Editing a minibinder against an antibiotic biosynthesis monooxygenase

The target is an antibiotic biosynthesis monooxygenase from Bacteroidota.

Target sequence: MIERIVKLAIDPSSEEGAAFRDIFAQSRNRIASQPGCHGVHLLESEGHFFTYSMWDSEADLNAYRQSTLFGEVWPKTKALFYDKPQTWTCLKTDSSKV

Starting binder sequence: SLAEAFRKIREAEYLISILINRRLSDAEFQAISKRIIETLSSLERIDDQRIRERVQDLFDKLDDLRGAHYERIKRRQ

Computed backbone of the complex, before any changes:
Amino acid sequence: MIERIVKLAIDPSSEEGAAFRDIFAQSRNRIASQPGCHGVHLLESEGHFFTYSMWDSEADLNAYRQSTLFGEVWPKTKALFYDKPQTWTCLKTDSSKV
Amino acid sequence: SLAEAFRKIREAEYLISILINRRLSDAEFQAISKRIIETLSSLERIDDQRIRERVQDLFDKLDDLRGAHYERIKRRQ
Repeated sequence: MIERIVKLAIDPSSEEGAAFRDIFAQSRNRIASQPGCHGVHLLESEGHFFTYSMWDSEADLNAYRQSTLFGEVWPKTKALFYDKPQTWTCLKTDSSKV
Repeated sequence: SLAEAFRKIREAEYLISILINRRLSDAEFQAISKRIIETLSSLERIDDQRIRERVQDLFDKLDDLRGAHYERIKRRQ
């Protein structure tokens, strides 16, 4: 399983932060419905958002990145950045049972 | 290696130039776009600032090209 982490340079206390919460709220279920997706989460920190998502494979994540849904959501998100985002694509090797 | 990583970056740059300079069907555009994404995503695990910045820049270029391509396809319908 692959975990995708994105640090978004969007201030949660700003107007751009409110806009991003709206974008995420409108898109999260459509993203979670992508083949191989096991969920997408929004996290807030001081001065930044993070998202993380879980995928069966890197091929599934890459298919999402090529999708029309990604092409709809990502440009709107990029318009809100005050700086470049940071991303990590990780192999999930262990976890607690839940 | 760093040398292999920069070779892949040059390959992605070449593929992006095809998207810029060639008239492509939707199927051809999507196939080349898929290859660019696969190449660049393989580099995202490398912890080197120059590579990470170049990969980010190339993804940004691809995003712009896909947006323009989508608008062209939409107008033909």

Every structure and binding outcome described here comes from computation, and none from experiment.

The first mutant carries S41Y+R52V, which is predicted to harm binding relative to the starting design, our initial reference. In the reference, S41 on binder helix 2 hydrogen-bonds to target N62, and R52 on helix 3 hydrogen-bonds to the backbone of target T87. The mutant cannot be placed reliably on the target. Tyrosine may be too bulky for the serine's site, and valine cannot replace the arginine's hydrogen bond, so either edit could be responsible.

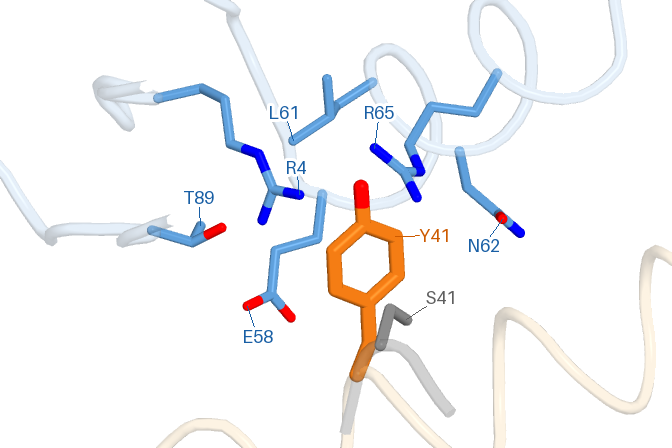
S41Y beside target R4, E58, L61, N62, R65 and T89, with the old side chain in gray, the new one in orange and target residues in blue. These views use one predicted model apiece and draw its polar contacts as dashes; a bond that most other predictions lack is treated as absent in the text.

With D63F+R66N, predicted binding goes up sharply. Both positions lie on binder helix 3. D63 forms a salt bridge with target K78 and both touches and hydrogen-bonds to target W74, whereas F63 nestles against target R65, F70 and W74. Binder R66 hydrogen-bonds to the backbone of target R65, Q66 and S67, whereas the shorter N66 only grazes Q66. Elsewhere, binder Y70 gains contact with target T68, while binder K34 and I37 lose some packing. Covering an aromatic patch with a phenyl ring plausibly outweighs the lost polar bonds, although the edits are not tested separately. This mutant becomes the reference.

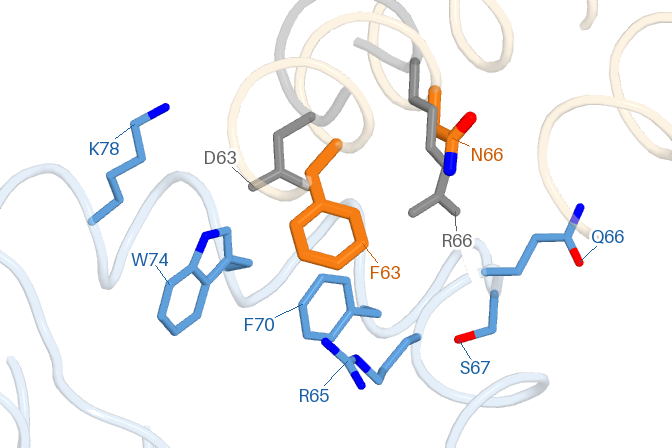
D63F+R66N beside target R65, Q66, S67, F70, W74 and K78.

The binder is next altered by Q30K+Y70H, and its modelled grip is greatly loosened. In the reference, Q30 on helix 2 hydrogen-bonds to target Q66, and Y70 on helix 3 rests on target T68. No dependable complex emerges for the mutant. Lysine may be a poor substitute for the amide, and histidine offers less packing surface than tyrosine.

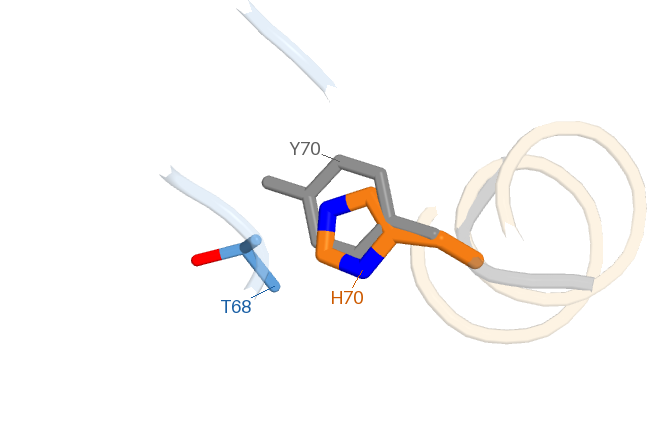
Y70H near target T68, overlaid on the reference pose.

Should the binder carry K34R+Q56R, its affinity is expected to fall steeply. K34 on helix 2 only brushes target Q66, while Q56 on helix 3 hydrogen-bonds to the backbone of target P85. The mutant's placement is uncertain. One possibility is that arginine at 56 brings unwelcome positive charge near target K84.

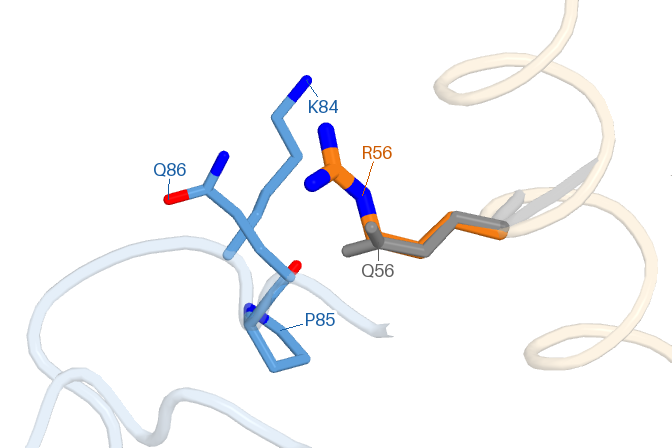
Q56R near target K84, P85 and Q86, overlaid on the reference pose.

Calculations indicate that S33Y+S41Y strongly disfavors complex formation. Both serines sit on binder helix 2, where S33 lightly touches target Q66 and S41 hydrogen-bonds to target E58 and N62. The mutant has no trustworthy bound arrangement. This second loss involving S41Y fits the idea that position 41 has little room, without proving it.

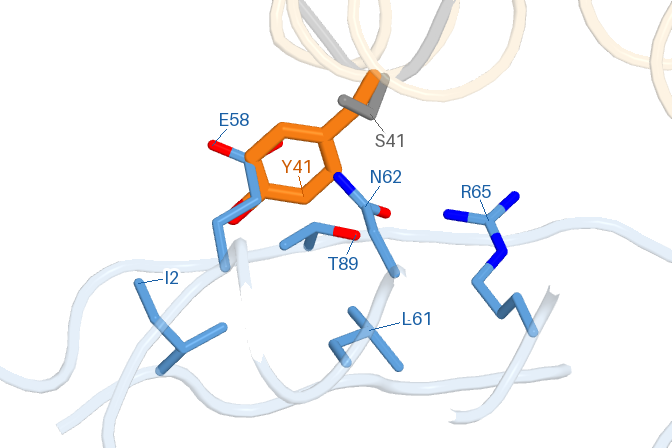
S41Y near target I2, E58, L61, N62, R65 and T89, overlaid on the reference pose.

For binding to the target, I20E+Y70F is predicted to be harmful. Position 20 on binder helix 1 makes no lasting target contact as either residue, and phenylalanine at 70 keeps the tyrosine's packing against target T68. The contacts therefore do not explain the loss. A charge at 20 might unsettle the binder's fold, or the tyrosine hydroxyl might matter.

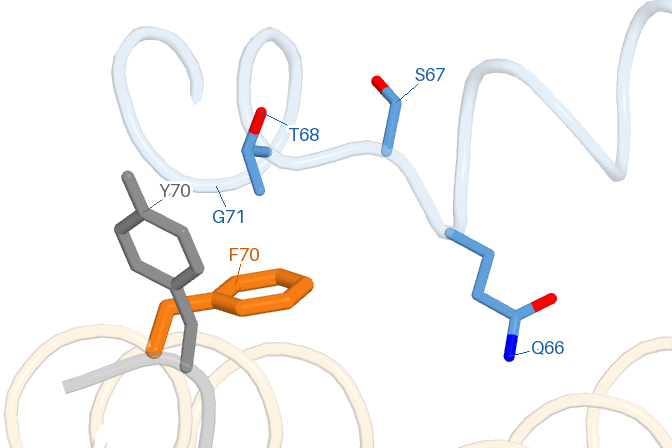
Y70F beside target Q66, S67, T68 and G71.

With I37Y+E38A, computed binding goes down sharply. On helix 2 of the reference, I37 lies against target N62 and Q66, and E38 scarcely reaches N62. The mutant finds no convincing position on the target, perhaps because a tyrosine ring does not fit where isoleucine sits.

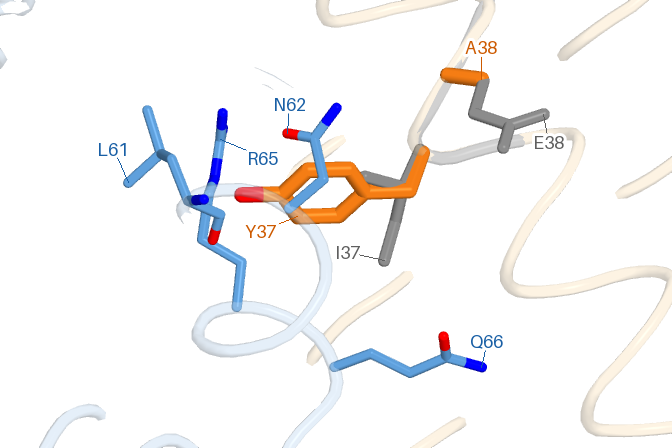
I37Y+E38A near target L61, N62, R65 and Q66, overlaid on the reference pose.

Altering the binder by I37Y+Q56E greatly loosens its predicted grip. Again the complex is too uncertain to interpret. Crowding at binder position 37 would account for both I37Y mutants. In addition, a charged glutamate at 56 cannot donate the hydrogen bond that glutamine gives to the backbone of target P85.

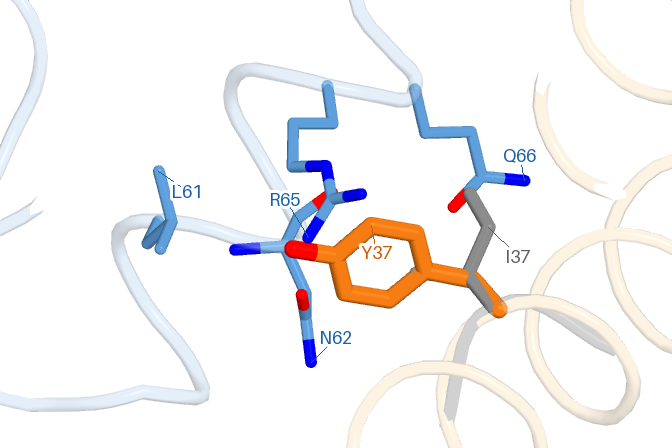
I37Y near target L61, N62, R65 and Q66, overlaid on the reference pose.

If the binder carries E53D+G67A, its affinity is expected to rise. Both edits are on helix 3. Position 53 has no persistent target contact before or after, while the new methyl group at 67 just reaches target G71 and P75, which glycine does not. Alanine also favors a helix more than glycine does, so the gain may reflect a steadier helix as well as added contact. Both edits pass into the reference.

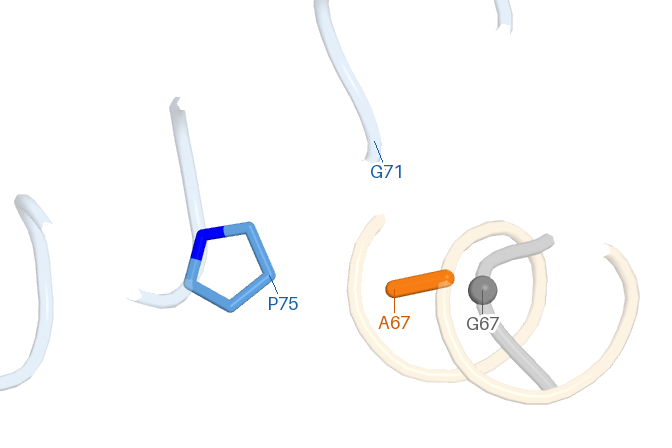
G67A beside target G71 and P75.

Calculations indicate that I32V+D60I favors complex formation. Position 32 on helix 2 stays out of steady contact with the target. On helix 3, I60 gives up the aspartate's salt bridge to target K78 but keeps its packing against target W74, a ring that probably suits a nonpolar neighbor better. Binder D64 now hydrogen-bonds to W74 and lies against K78, and binder A67 settles onto target G71. The contacts point toward D60I, though I32V may contribute. This mutant is the new reference.

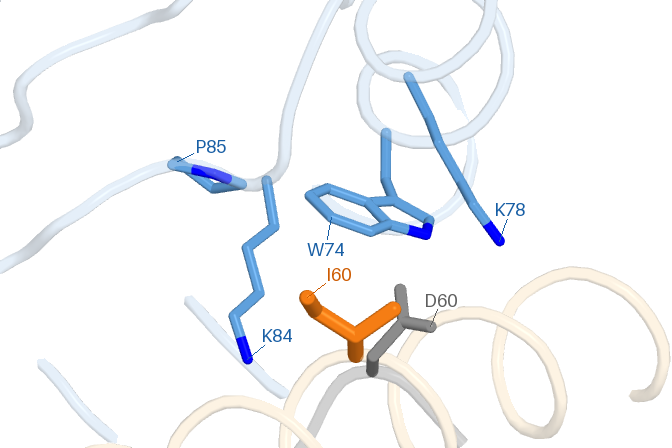
D60I beside target W74, K78, K84 and P85.

For predicted binding, E38Y+Y70I is very harmful. In the current reference, binder Y70 hydrogen-bonds to the backbone of target Q66 and covers S67 and T68. Isoleucine instead touches target G71, and binder A67 loses its packing there. Binder Y38 gains packing against target N62, binder I37 meets target R65, and binder K74 pairs with target E72, but these additions apparently cannot make up for the losses.

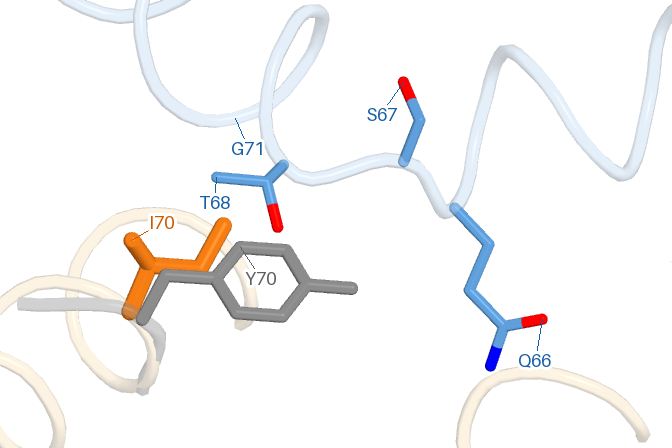
Y70I beside target Q66, S67, T68 and G71.

With E44H+D64E, modelled binding drops a long way. E44 on binder helix 2 forms salt bridges with target R4 and R65, despite lying near the like-charged target E58, and binder D64 engages target W74 and K78. The mutant yields no reliable complex. A mostly neutral histidine would probably forfeit the arginine pairings, and the longer glutamate at 64 may overshoot its partners.

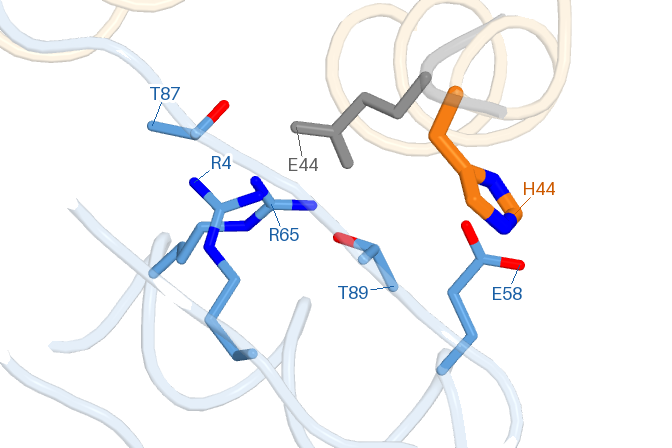
E44H near target R4, E58, R65, T87 and T89, overlaid on the reference pose.

The binder is altered by S41G+N66Q, and its predicted grip stays about as it was. Glycine loses the serine's hydrogen bonds to target E58 and N62, while glutamine reaches far enough to bond with the backbone of target R65. Binder E44 gains a hydrogen bond to target T87 and is no longer close to E58. Binder R52 gains packing on target W88, while binder A67 loses it on target G71. The changes may simply cancel, and the reference is retained.

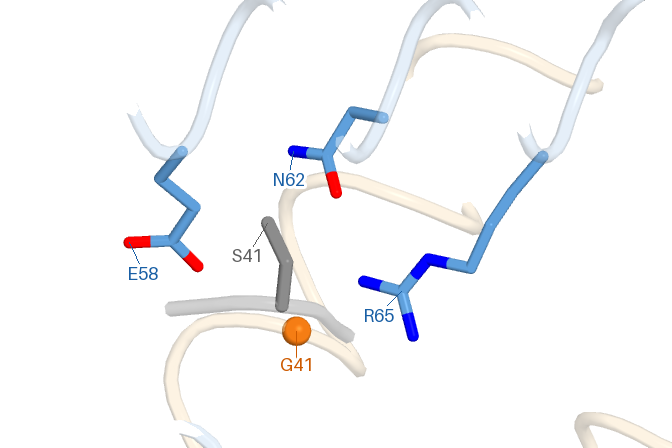
S41G beside target E58, N62 and R65.

Should the binder carry Q30T+R45F, its computed affinity falls. T30 keeps the backbone hydrogen bond with target Q66 but loses the glutamine's additional bond to that residue. In a binder loop, R45 touches target L91, whereas F45 spreads across target I2, T89, C90 and L91. Binder I37 gains target R65, and binder A67 loses target G71. The broader packing brings no net benefit, possibly because the lost hydrogen bond or the arginine's charge matters more.

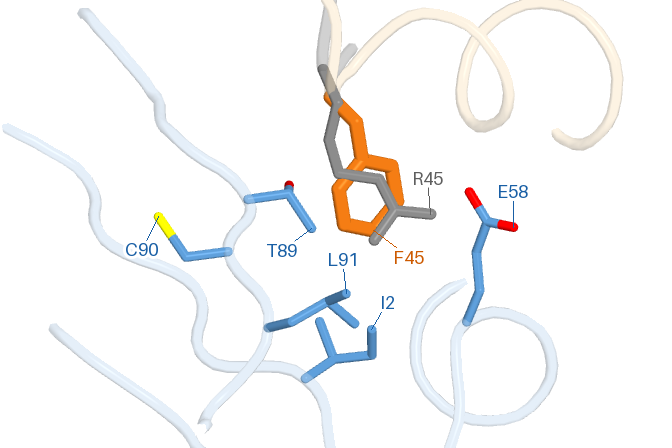
R45F beside target I2, E58, T89, C90 and L91.

Calculations indicate that I60D+Y70F strongly disfavors the complex. Aspartate at 60 recovers its salt bridge to target K78 but does not pack against W74. Binder D64 loses its hydrogen bond to W74 and its packing on K78, and binder A67 slips off target G71. Phenylalanine at 70 still covers target S67 and T68 but has no hydroxyl to bond with the Q66 backbone. Both edits plausibly contribute.

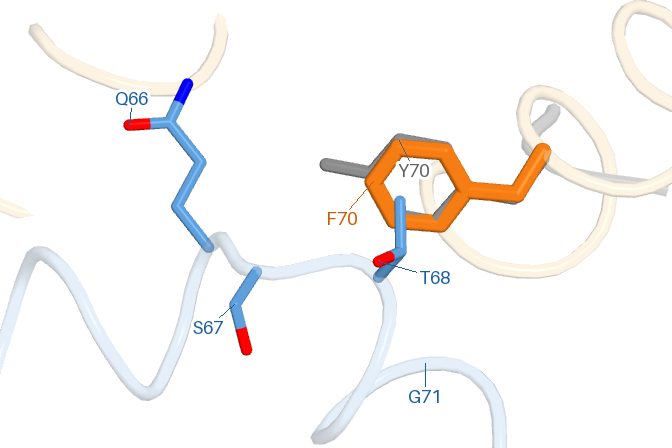
Y70F beside target Q66, S67, T68 and G71.

For binding to the target, I37V+E44L is predicted to be severely harmful. No credible bound structure is obtained. Valine shortens the side chain that lies against target N62 and Q66, and leucine cannot form salt bridges with target R4 and R65. Together with the E44H mutant, this suggests that binder position 44 needs its negative charge.

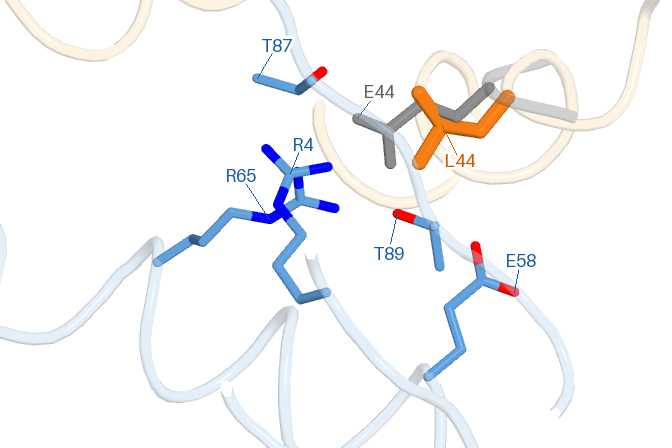
E44L near target R4, E58, R65, T87 and T89, overlaid on the reference pose.

With S41G+Y70F, predicted binding goes down steeply. The mutant's position on the target is unresolved, but each edit removes a hydroxyl, one bonded to target E58 and N62 and the other to the backbone of target Q66. Because S41G is tolerated alongside N66Q, while every mutant containing Y70F fares worse, suspicion falls on Y70F or on losing both hydroxyls together.

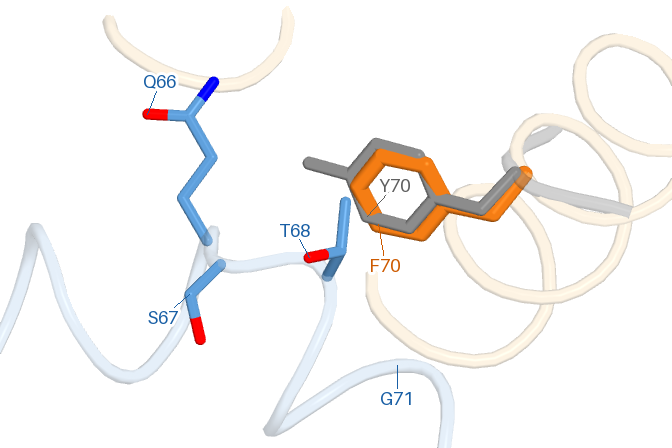
Y70F near target Q66, S67, T68 and G71, overlaid on the reference pose.

Altering the binder by K34R+F63E leaves its modelled grip much looser. Arginine at 34 only skims target Q66, as lysine does. Glutamate at 63 still touches target F70 and W74 but loses R65, and binder I60 and A67 lose their packing on target W74 and G71, respectively. A charge pressed against the aromatic patch is the likelier cause, although K34R also appears in an earlier large loss.

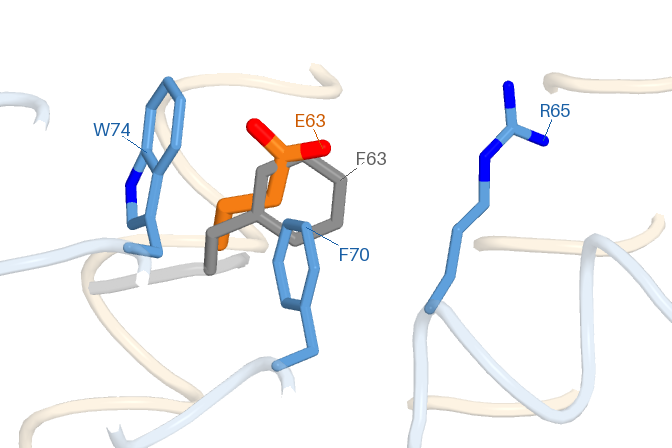
F63E beside target R65, F70 and W74.

If the binder carries S33L+Y70Q, its affinity is expected to fall greatly. The mutant cannot be positioned with any certainty. Leucine adds bulk beside target Q66, and glutamine, though able to hydrogen-bond, lacks the ring that covers target S67 and T68. The mutants at binder position 70 collectively suggest that both ring and hydroxyl are useful.

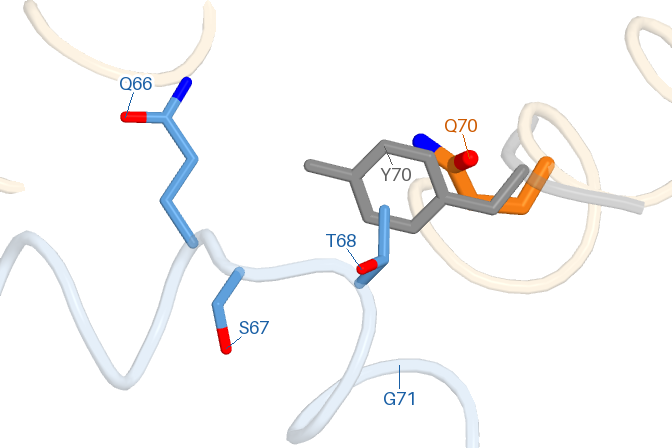
Y70Q near target Q66, S67, T68 and G71, overlaid on the reference pose.

The best design overall carries I32V+E53D+D60I+D63F+R66N+G67A. It is predicted to bind far better than the starting design, and its interface is modelled with confidence.

Final binder sequence: SLAEAFRKIREAEYLISILINRRLSDAEFQAVSKRIIETLSSLERIDDQRIRDRVQDLFIKLFDLNAAHYERIKRRQ

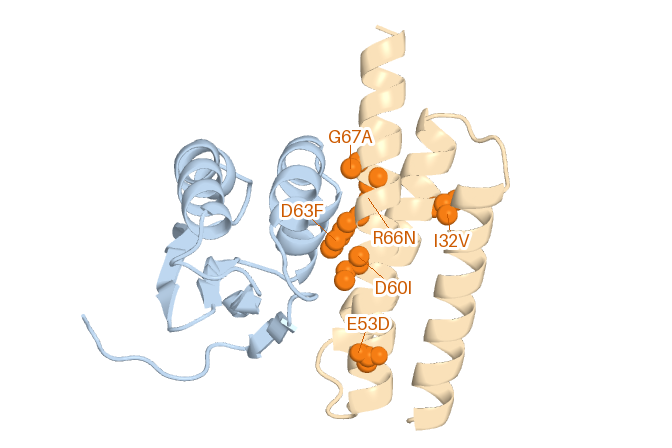
The whole final complex, with the target in pale blue, the binder in pale orange and the side chains that differ from the start as orange spheres.

The predictions favor a binder whose helix 3 presents nonpolar side chains around target W74. Binder F63 lies against target R65, F70 and W74, binder I60 adjoins W74, and the small A67 fits against target G71 and P75. Polar contacts border this patch. Binder D64 engages target W74 and K78, binder D53 and D57 pair with target K84 in the final model, and binder R52 and Q56 bond to the target backbone at T87 and P85. Tyrosine is preferred at binder position 70, with its ring on target S67 and T68 and a hydrogen bond to the Q66 backbone.

On helix 2, the predictions favor glutamine at 30 for target Q66, isoleucine at 37 for target N62 and Q66, a small residue at 41, and glutamate at 44 for target R4 and R65. They argue against tyrosine at binder positions 37 and 41, acidic residues at 60 and 63, a charge at 56, and replacing E44 or Y70. Since every mutant carries a pair of edits, each of these single-position preferences remains an inference.